Scientist: An arginine sits in a loop of our target, between a glutamate and a leucine, where the starting binder's third helix meets it. The protein is a PPOX class F420-dependent oxidoreductase from Amycolatopsis, possibly just one domain of it.

The target sequence is MAKNPTPRTLDEAALSAFIAEHTFGALATLKRDGRPHLSTVVYTWDPEAREIRISTTEERLKVKQLRNNPTASLYVSSADHWKFAVVEGKAELSEVTRTPDDGDRLYITLRAEKLYGTALDIA

The starting minibinder, 88 residues long, is MNYKDYETDELKYIKALLAGKLPPSSAIAIKTRIRSQMKANKADPDKAEFLDNLLDVLEIIIHFLKKFEAAGMTSEEMSAELKKIFGQ

Predicted starting complex, target first:
Amino acid sequence: MAKNPTPRTLDEAALSAFIAEHTFGALATLKRDGRPHLSTVVYTWDPEAREIRISTTEERLKVKQLRNNPTASLYVSSADHWKFAVVEGKAELSEVTRTPDDGDRLYITLRAEKLYGTALDIA
Amino acid sequence: MNYKDYETDELKYIKALLAGKLPPSSAIAIKTRIRSQMKANKADPDKAEFLDNLLDVLEIIIHFLKKFEAAGMTSEEMSAELKKIFGQ
């Protein structure tokens, strides 16, 4: 058990593996006045395409914000917050699909322009 | 923002779902109601934001329900698992 672990920067492979192991993150989008909006999202990660995908519905605030400004970041953290990854980029919105019981659904796709993160391995 | 305006039926339904007092199938109906209320309250941005936050929570709950269903759980097992995860 490490008592004094040293912080380390995670490389691309470690960042991708960490993002793939998780399903929840904090999505940062921008309001019209430039203030950040944070929302909890469920996502999937495609390591080959380096893309985050989020299924949502058209009326959501994050969707309205992304239509105005596609700049977004996704923050993914371990439960103890000692390990995290960030996917930084611009979001694309899919066409809207009407569903009978789930509203007008679309995908937010966030292609990674930058990945970064650090870890402090605490046992 | 007046906190008591947000002790709405929608919040009560989510609490009941998480406590296992409503069946898992009610999650879709609760989501539909919240979406309708959000549209009806566009002129009140604080209330619309509160309802939008409830949709974030409900998407997480539905994510778990889909996983439970894919694992072959019965409705009763899914309610018990939700209560175990969220009811504490």

Colleague: That arginine is the target's R60. All the structures and binding effects here come from computational prediction, and none is measured.

Scientist: The first round makes S25T/A43S in the binder. What do those residues touch?

Colleague: Neither S25, in helix 2, nor A43, in a loop, has a steady target contact. Predicted binding is about the same. The replacements also stay clear of the target, so the starting design remains the parent.

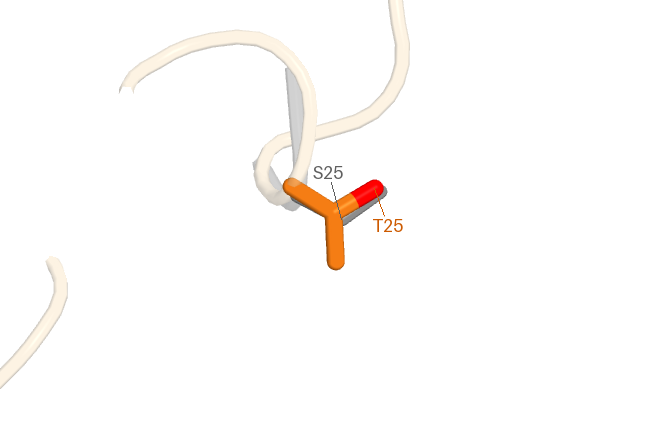
S25T, with no target residue near enough to draw; close-ups show old side chains in gray, new ones in orange and target residues in blue. In every panel, a dashed line is a polar contact in that particular model; only those that persist from model to model count as bonds in the text.

Scientist: What about M38E, in helix 2?

Colleague: M38 rests against the target's E59. Predicted binding is far weaker, and the model cannot place the binder with confidence. Putting one carboxylate beside another probably causes repulsion.

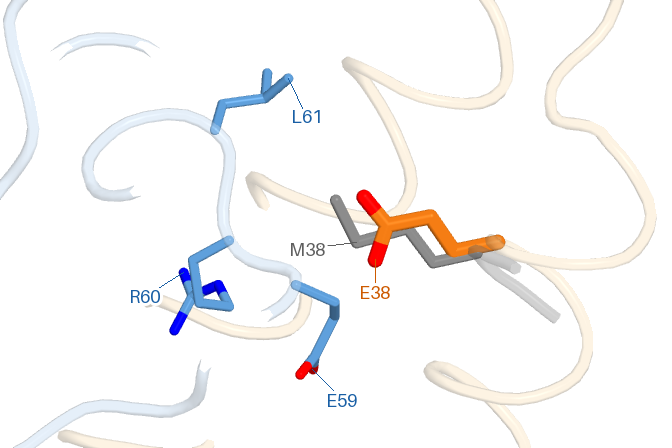
M38E beside target E59, R60 and L61.

Scientist: And M38I, which keeps that neighbor of target E59 nonpolar?

Colleague: It is a poorer predicted binder. I38 makes no steady contact, perhaps because the shorter, branched side chain falls short in this setting.

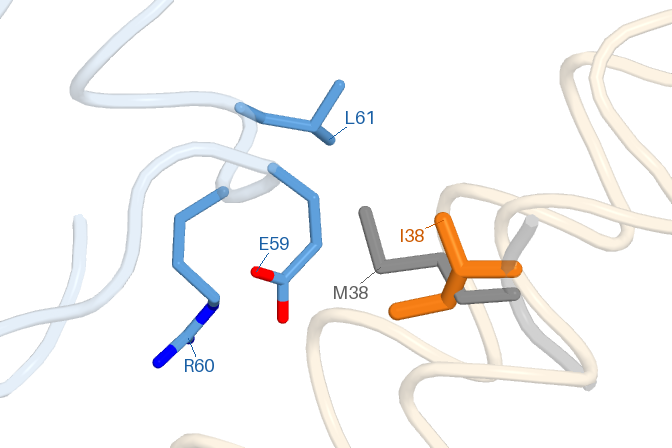
M38I near target E59, R60 and L61.

Scientist: What does E49G/E59I do in helix 3?

Colleague: The binder's E49 lies against target L61. The binder's own E59 forms a salt bridge with target R105, though it also sits near the like-charged D102. The predicted effect is strongly negative, with no reliable pose. The lost ion pair or a helix loosened by glycine could each be responsible.

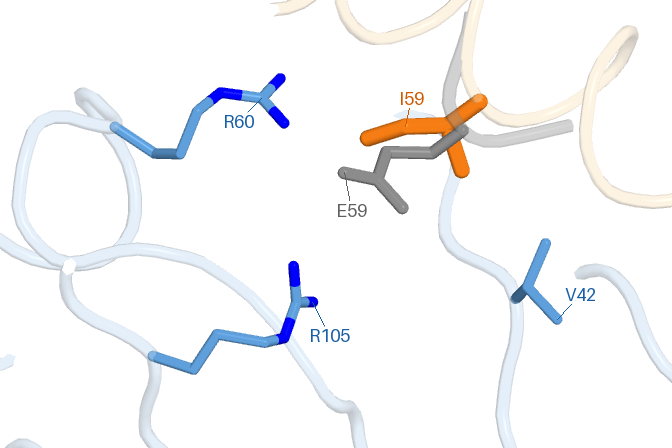
E59I in the binder, with target V42, R60 and R105.

Scientist: How does I28E/K39I fare?

Colleague: In helix 2, I28 touches target D101, while K39 has no steady partner. The predicted effect is neutral. E28 lands near the target's acidic D102, while I39 meets target E59 and M38 gains contact with target R60. Repulsion and extra packing may cancel out.

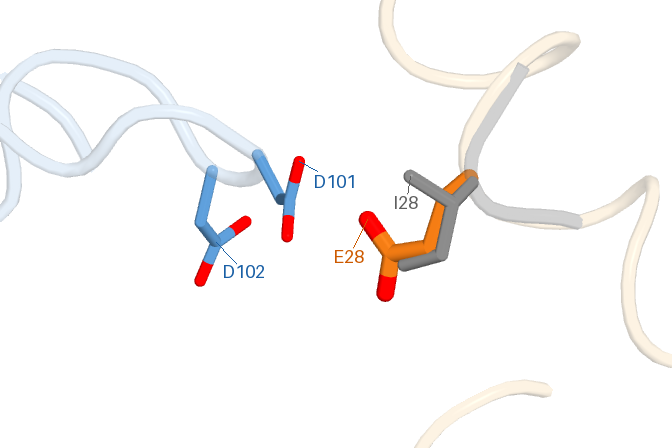
I28E near target D101 and D102.

Scientist: What if M38D changes the methionine against target E59?

Colleague: That is expected to reduce affinity. D38 finds no steady partner, and binder I28 and R35 lose their packing on target D101 and E59, respectively. As with glutamate, an acid seems ill suited to this acidic neighbor.

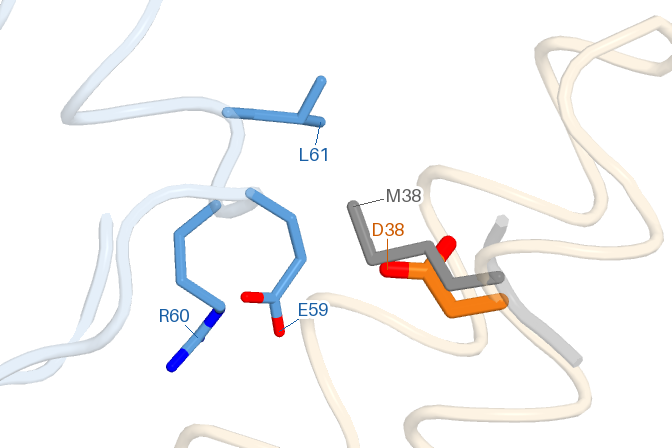
M38D with target E59, R60 and L61.

Scientist: What happens with D52S/L55I/D56P?

Colleague: All three face target R60 from helix 3. D52 forms a salt bridge and a backbone hydrogen bond with it, and also lies against target L61 and hydrogen-bonds to its backbone. L55 leans on R60, and D56 pairs with both R60 and target K62. This is a much poorer predicted binder, with no dependable placement. Both acids are gone and proline tends to break helices, so the causes cannot be separated.

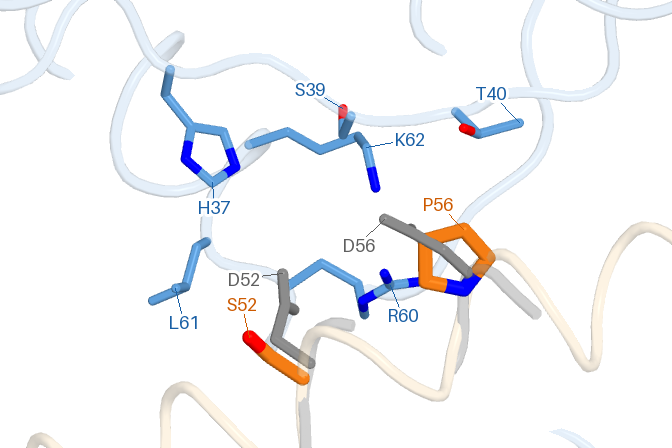
D56P and D52S laid onto the parent's pose, with target residues including R60, L61 and K62.

Scientist: What about K31R/M38I?

Colleague: K31, in helix 2, forms a salt bridge with target D102, close to the like-charged R105, and M38 rests on target E59. Predicted binding is stronger, making this the new parent. R31 keeps the bridge and hydrogen-bonds to the D102 backbone. I38 now reaches target E59, and binder R35 gains target T57, while I28 largely leaves target D101. Since M38I alone was unfavorable, the arginine probably makes the difference, perhaps by settling the helix, though it is never tried alone.

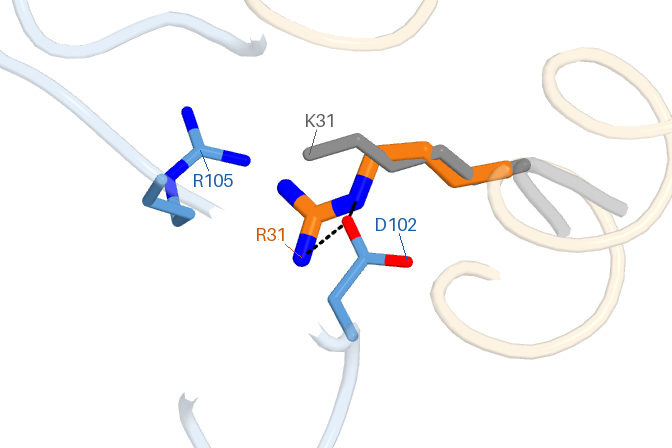
K31R with target D102 and R105.

Scientist: And K42P/H63F/F64L?

Colleague: K42 is a loop residue with no steady target contact. In helix 3, H63 covers target T23, F24 and V42, and F64 touches that same F24. The combination is expected to enhance affinity and becomes the parent. F63 takes over the histidine's contacts, while P42 and L64 make no steady ones. A nonpolar ring plausibly suits this largely hydrophobic patch, but no substitution can be credited individually.

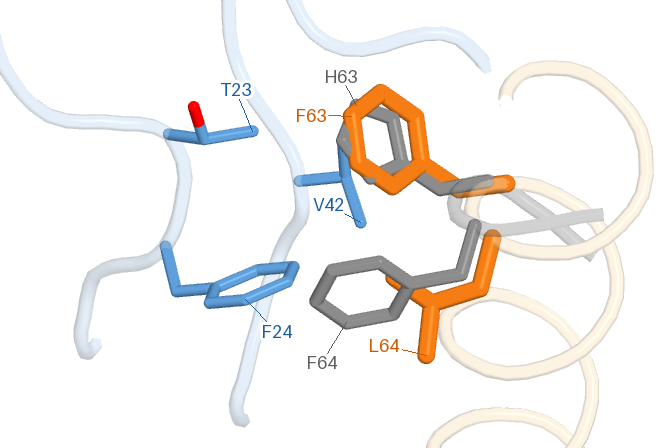
H63F and F64L by target T23, F24 and V42.

Scientist: Does I14V matter?

Colleague: I14 sits in helix 1, off the interface. Predicted binding is essentially unchanged, and the parent stays. V14 doesn't engage the target either.

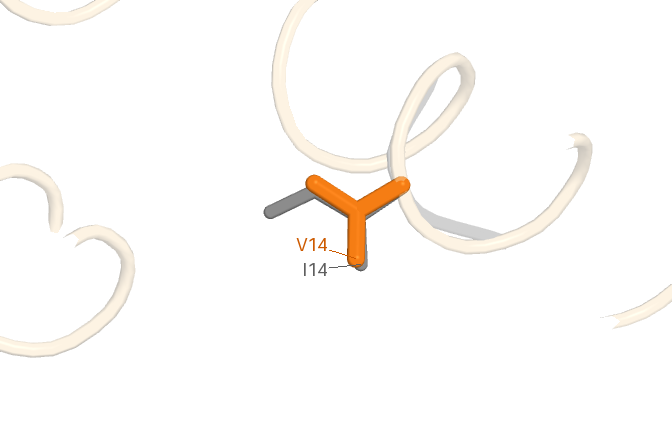
I14V, with no target residue close enough to show.

Scientist: What about A48V?

Colleague: A48, in helix 3, has no steady contact with the target. The predicted effect is positive, and the substitution is carried forward. V48 reaches target L61, so its added methyl groups probably help bury that leucine.

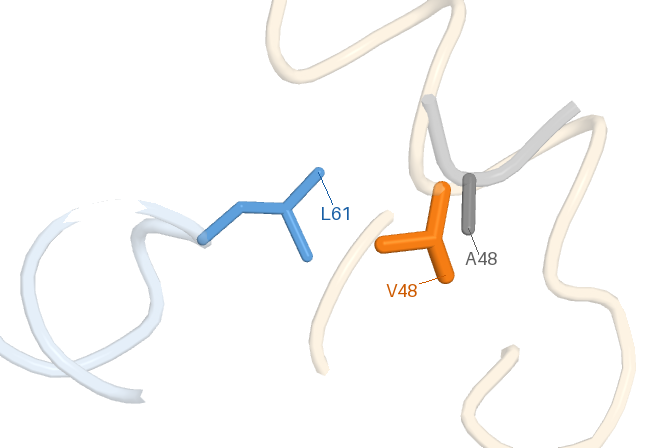
A48V next to target L61.

Scientist: What comes of D52L/L55M?

Colleague: D52 holds target R60 and L61, and L55 lies along R60. Affinity is expected to drop sharply. The binder adopts a different pose, with L52 and M55 both against target D102. Leucine can supply neither the charge nor the side-chain hydrogen bonds of aspartate, which may release the original register, although M55 could contribute.

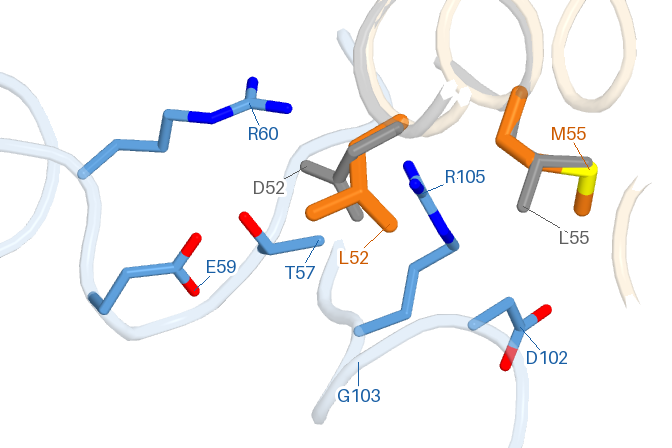
D52L and L55M, with the old binder laid onto the new pose, near target residues including R60, D102 and R105.

Scientist: And I38L/L55I/D56Q?

Colleague: I38 touches target E59, L55 touches target R60, and D56 pairs with target R60 and K62. Predicted binding is much weaker. L38 and I55 keep those contacts, and Q56 hydrogen-bonds to R60, K62 and the backbone of target T40. Binder K39 gains a bridge to target D104, but binder R35 nears the target's positive R105, and R31 loses its bond to the D102 backbone. Neutral hydrogen bonds may be a poor replacement for salt bridges, though that change isn't isolated.

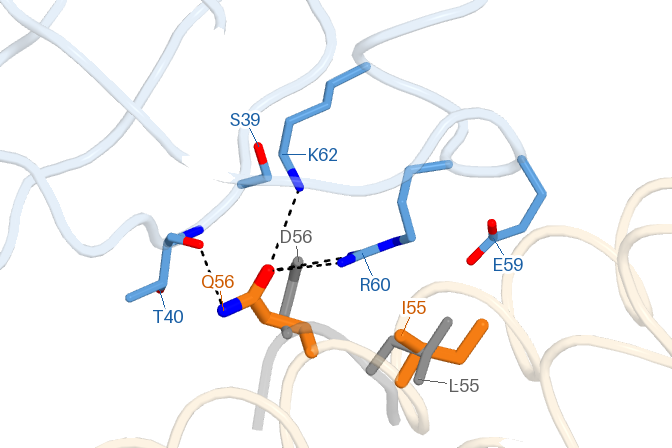
D56Q and L55I with target S39, T40, E59, R60 and K62.

Scientist: How about I28Y/R31Q?

Colleague: I28 only grazes target D101 and D102, while R31 holds D102 by a salt bridge and a hydrogen bond to its backbone. The pair makes a poorer predicted binder. Y28 has no steady contact, and Q31 merely brushes target D102 and R105. Binder E49 gains target L61, but K39 leaves target E59 and R35 approaches R105. Losing the positive charge at 31 is a plausible cause.

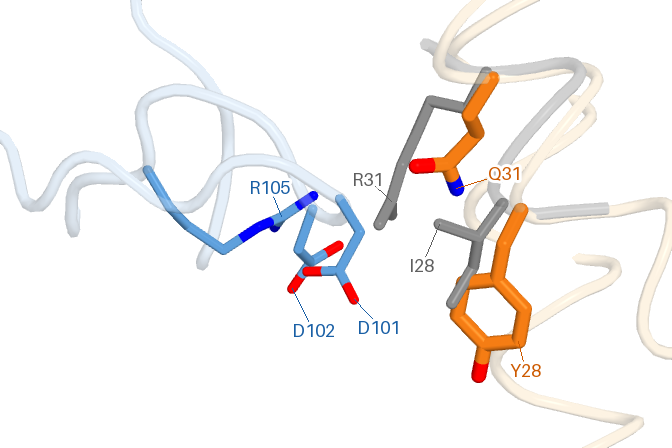
R31Q and I28Y near target D101, D102 and R105.

Scientist: What does I38Y/D52E give?

Colleague: I38 lies on target E59, and D52 grips target R60 and L61. The predicted effect is heavily negative. Y38 still meets E59, and E52 still pairs with R60, but the hydrogen bond to the L61 backbone disappears and binder I60 comes off target T40. The larger side chains may push the binder out of position.

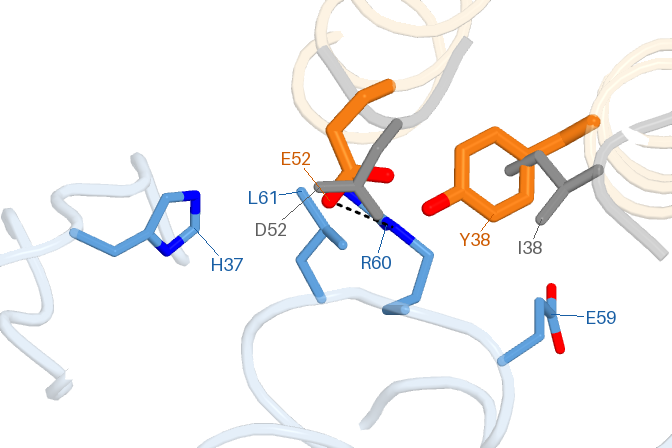
D52E and I38Y with target H37, E59, R60 and L61.

Scientist: And D56W, replacing the acid that pairs with target R60 and K62?

Colleague: It is expected to reduce affinity greatly, and no trustworthy pose emerges. Tryptophan cannot balance those positive charges and is probably too bulky for the space.

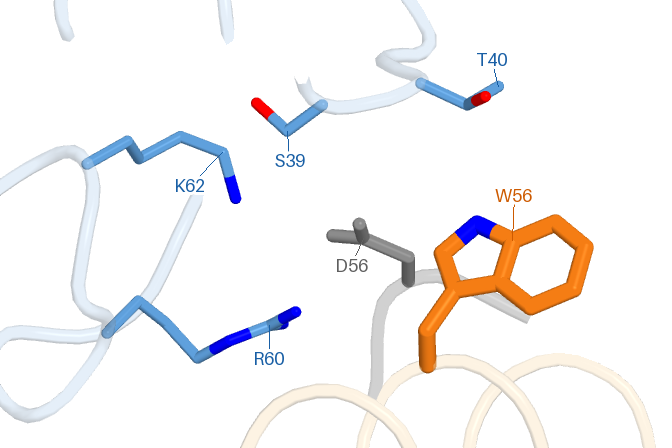
D56W among target S39, T40, R60 and K62.

Scientist: What about D52N/D56E?

Colleague: Both aspartates pair with target R60, while D52 also holds target L61 and D56 reaches target K62. Predicted binding is far weaker, and the placement is uncertain. One substitution removes a charge and the other lengthens a side chain, and either might upset a tight polar network.

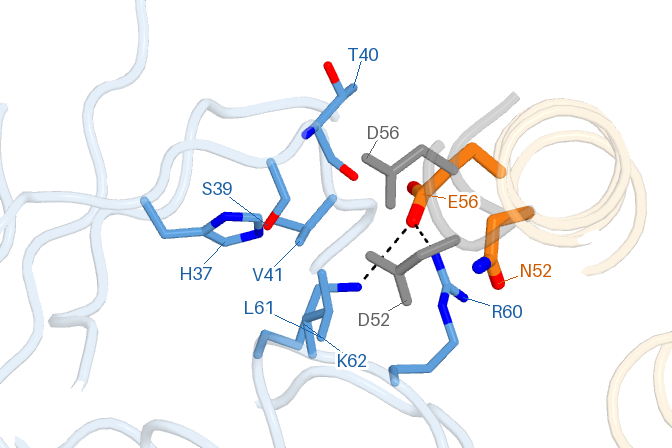
D56E and D52N with target residues including T40, R60, L61 and K62.

Scientist: And D52E by itself, at that contact with target R60 and L61?

Colleague: The result is a far poorer predicted binder. E52 keeps the salt bridge and the backbone hydrogen bonds, yet binder I60 again loses target T40. The contacts hardly explain so large a drop; the extra methylene may displace helix 3. It also suggests that the earlier I38Y/D52E loss need not involve the tyrosine.

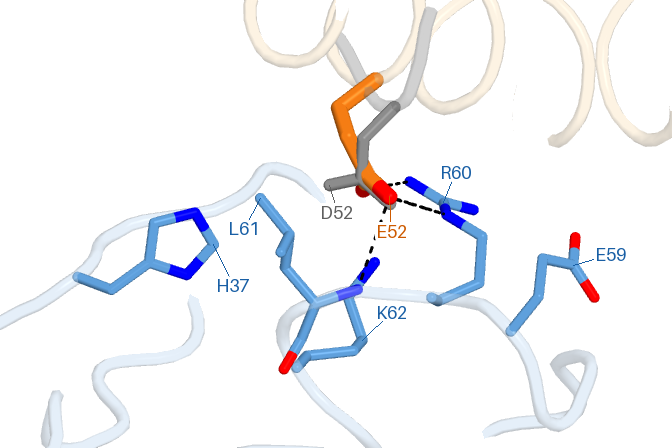
D52E with target H37, E59, R60, L61 and K62.

Scientist: Which design comes out best overall?

Colleague: The parent carrying K31R/M38I/K42P/A48V/H63F/F64L. Its predicted binding is far stronger than the starting design's, and its interface is modelled with confidence.

Its sequence is MNYKDYETDELKYIKALLAGKLPPSSAIAIRTRIRSQIKANPADPDKVEFLDNLLDVLEIIIFLLKKFEAAGMTSEEMSAELKKIFGQ

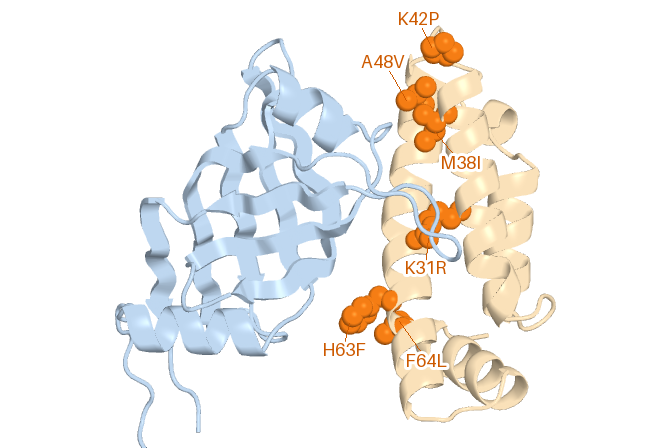
The final complex, with the target in pale blue, the binder in pale orange and side chains that differ from the start as orange spheres.

Scientist: So what does this target want from a binder?

Colleague: The predictions favor aspartates at binder positions 52 and 56, meeting the target's R60, L61 and K62, with L55 alongside. They favor nonpolar packing around that center: V48 on target L61, I60 on target F24 and T40, and F63 on target T23, F24 and V42. Complementary charges complete the modelled interface, with binder R31 and K66 at target D102, binder R35 at target E59, and binder E59 at target R105. Isoleucine serves at 38 when accompanied by R31.

They disfavor acids at 38 and bulk at 56, and probably a neutral residue at 31. Above all, every variant that replaces D52 or D56 is a far poorer predicted binder, even one that only lengthens D52 and keeps its charge.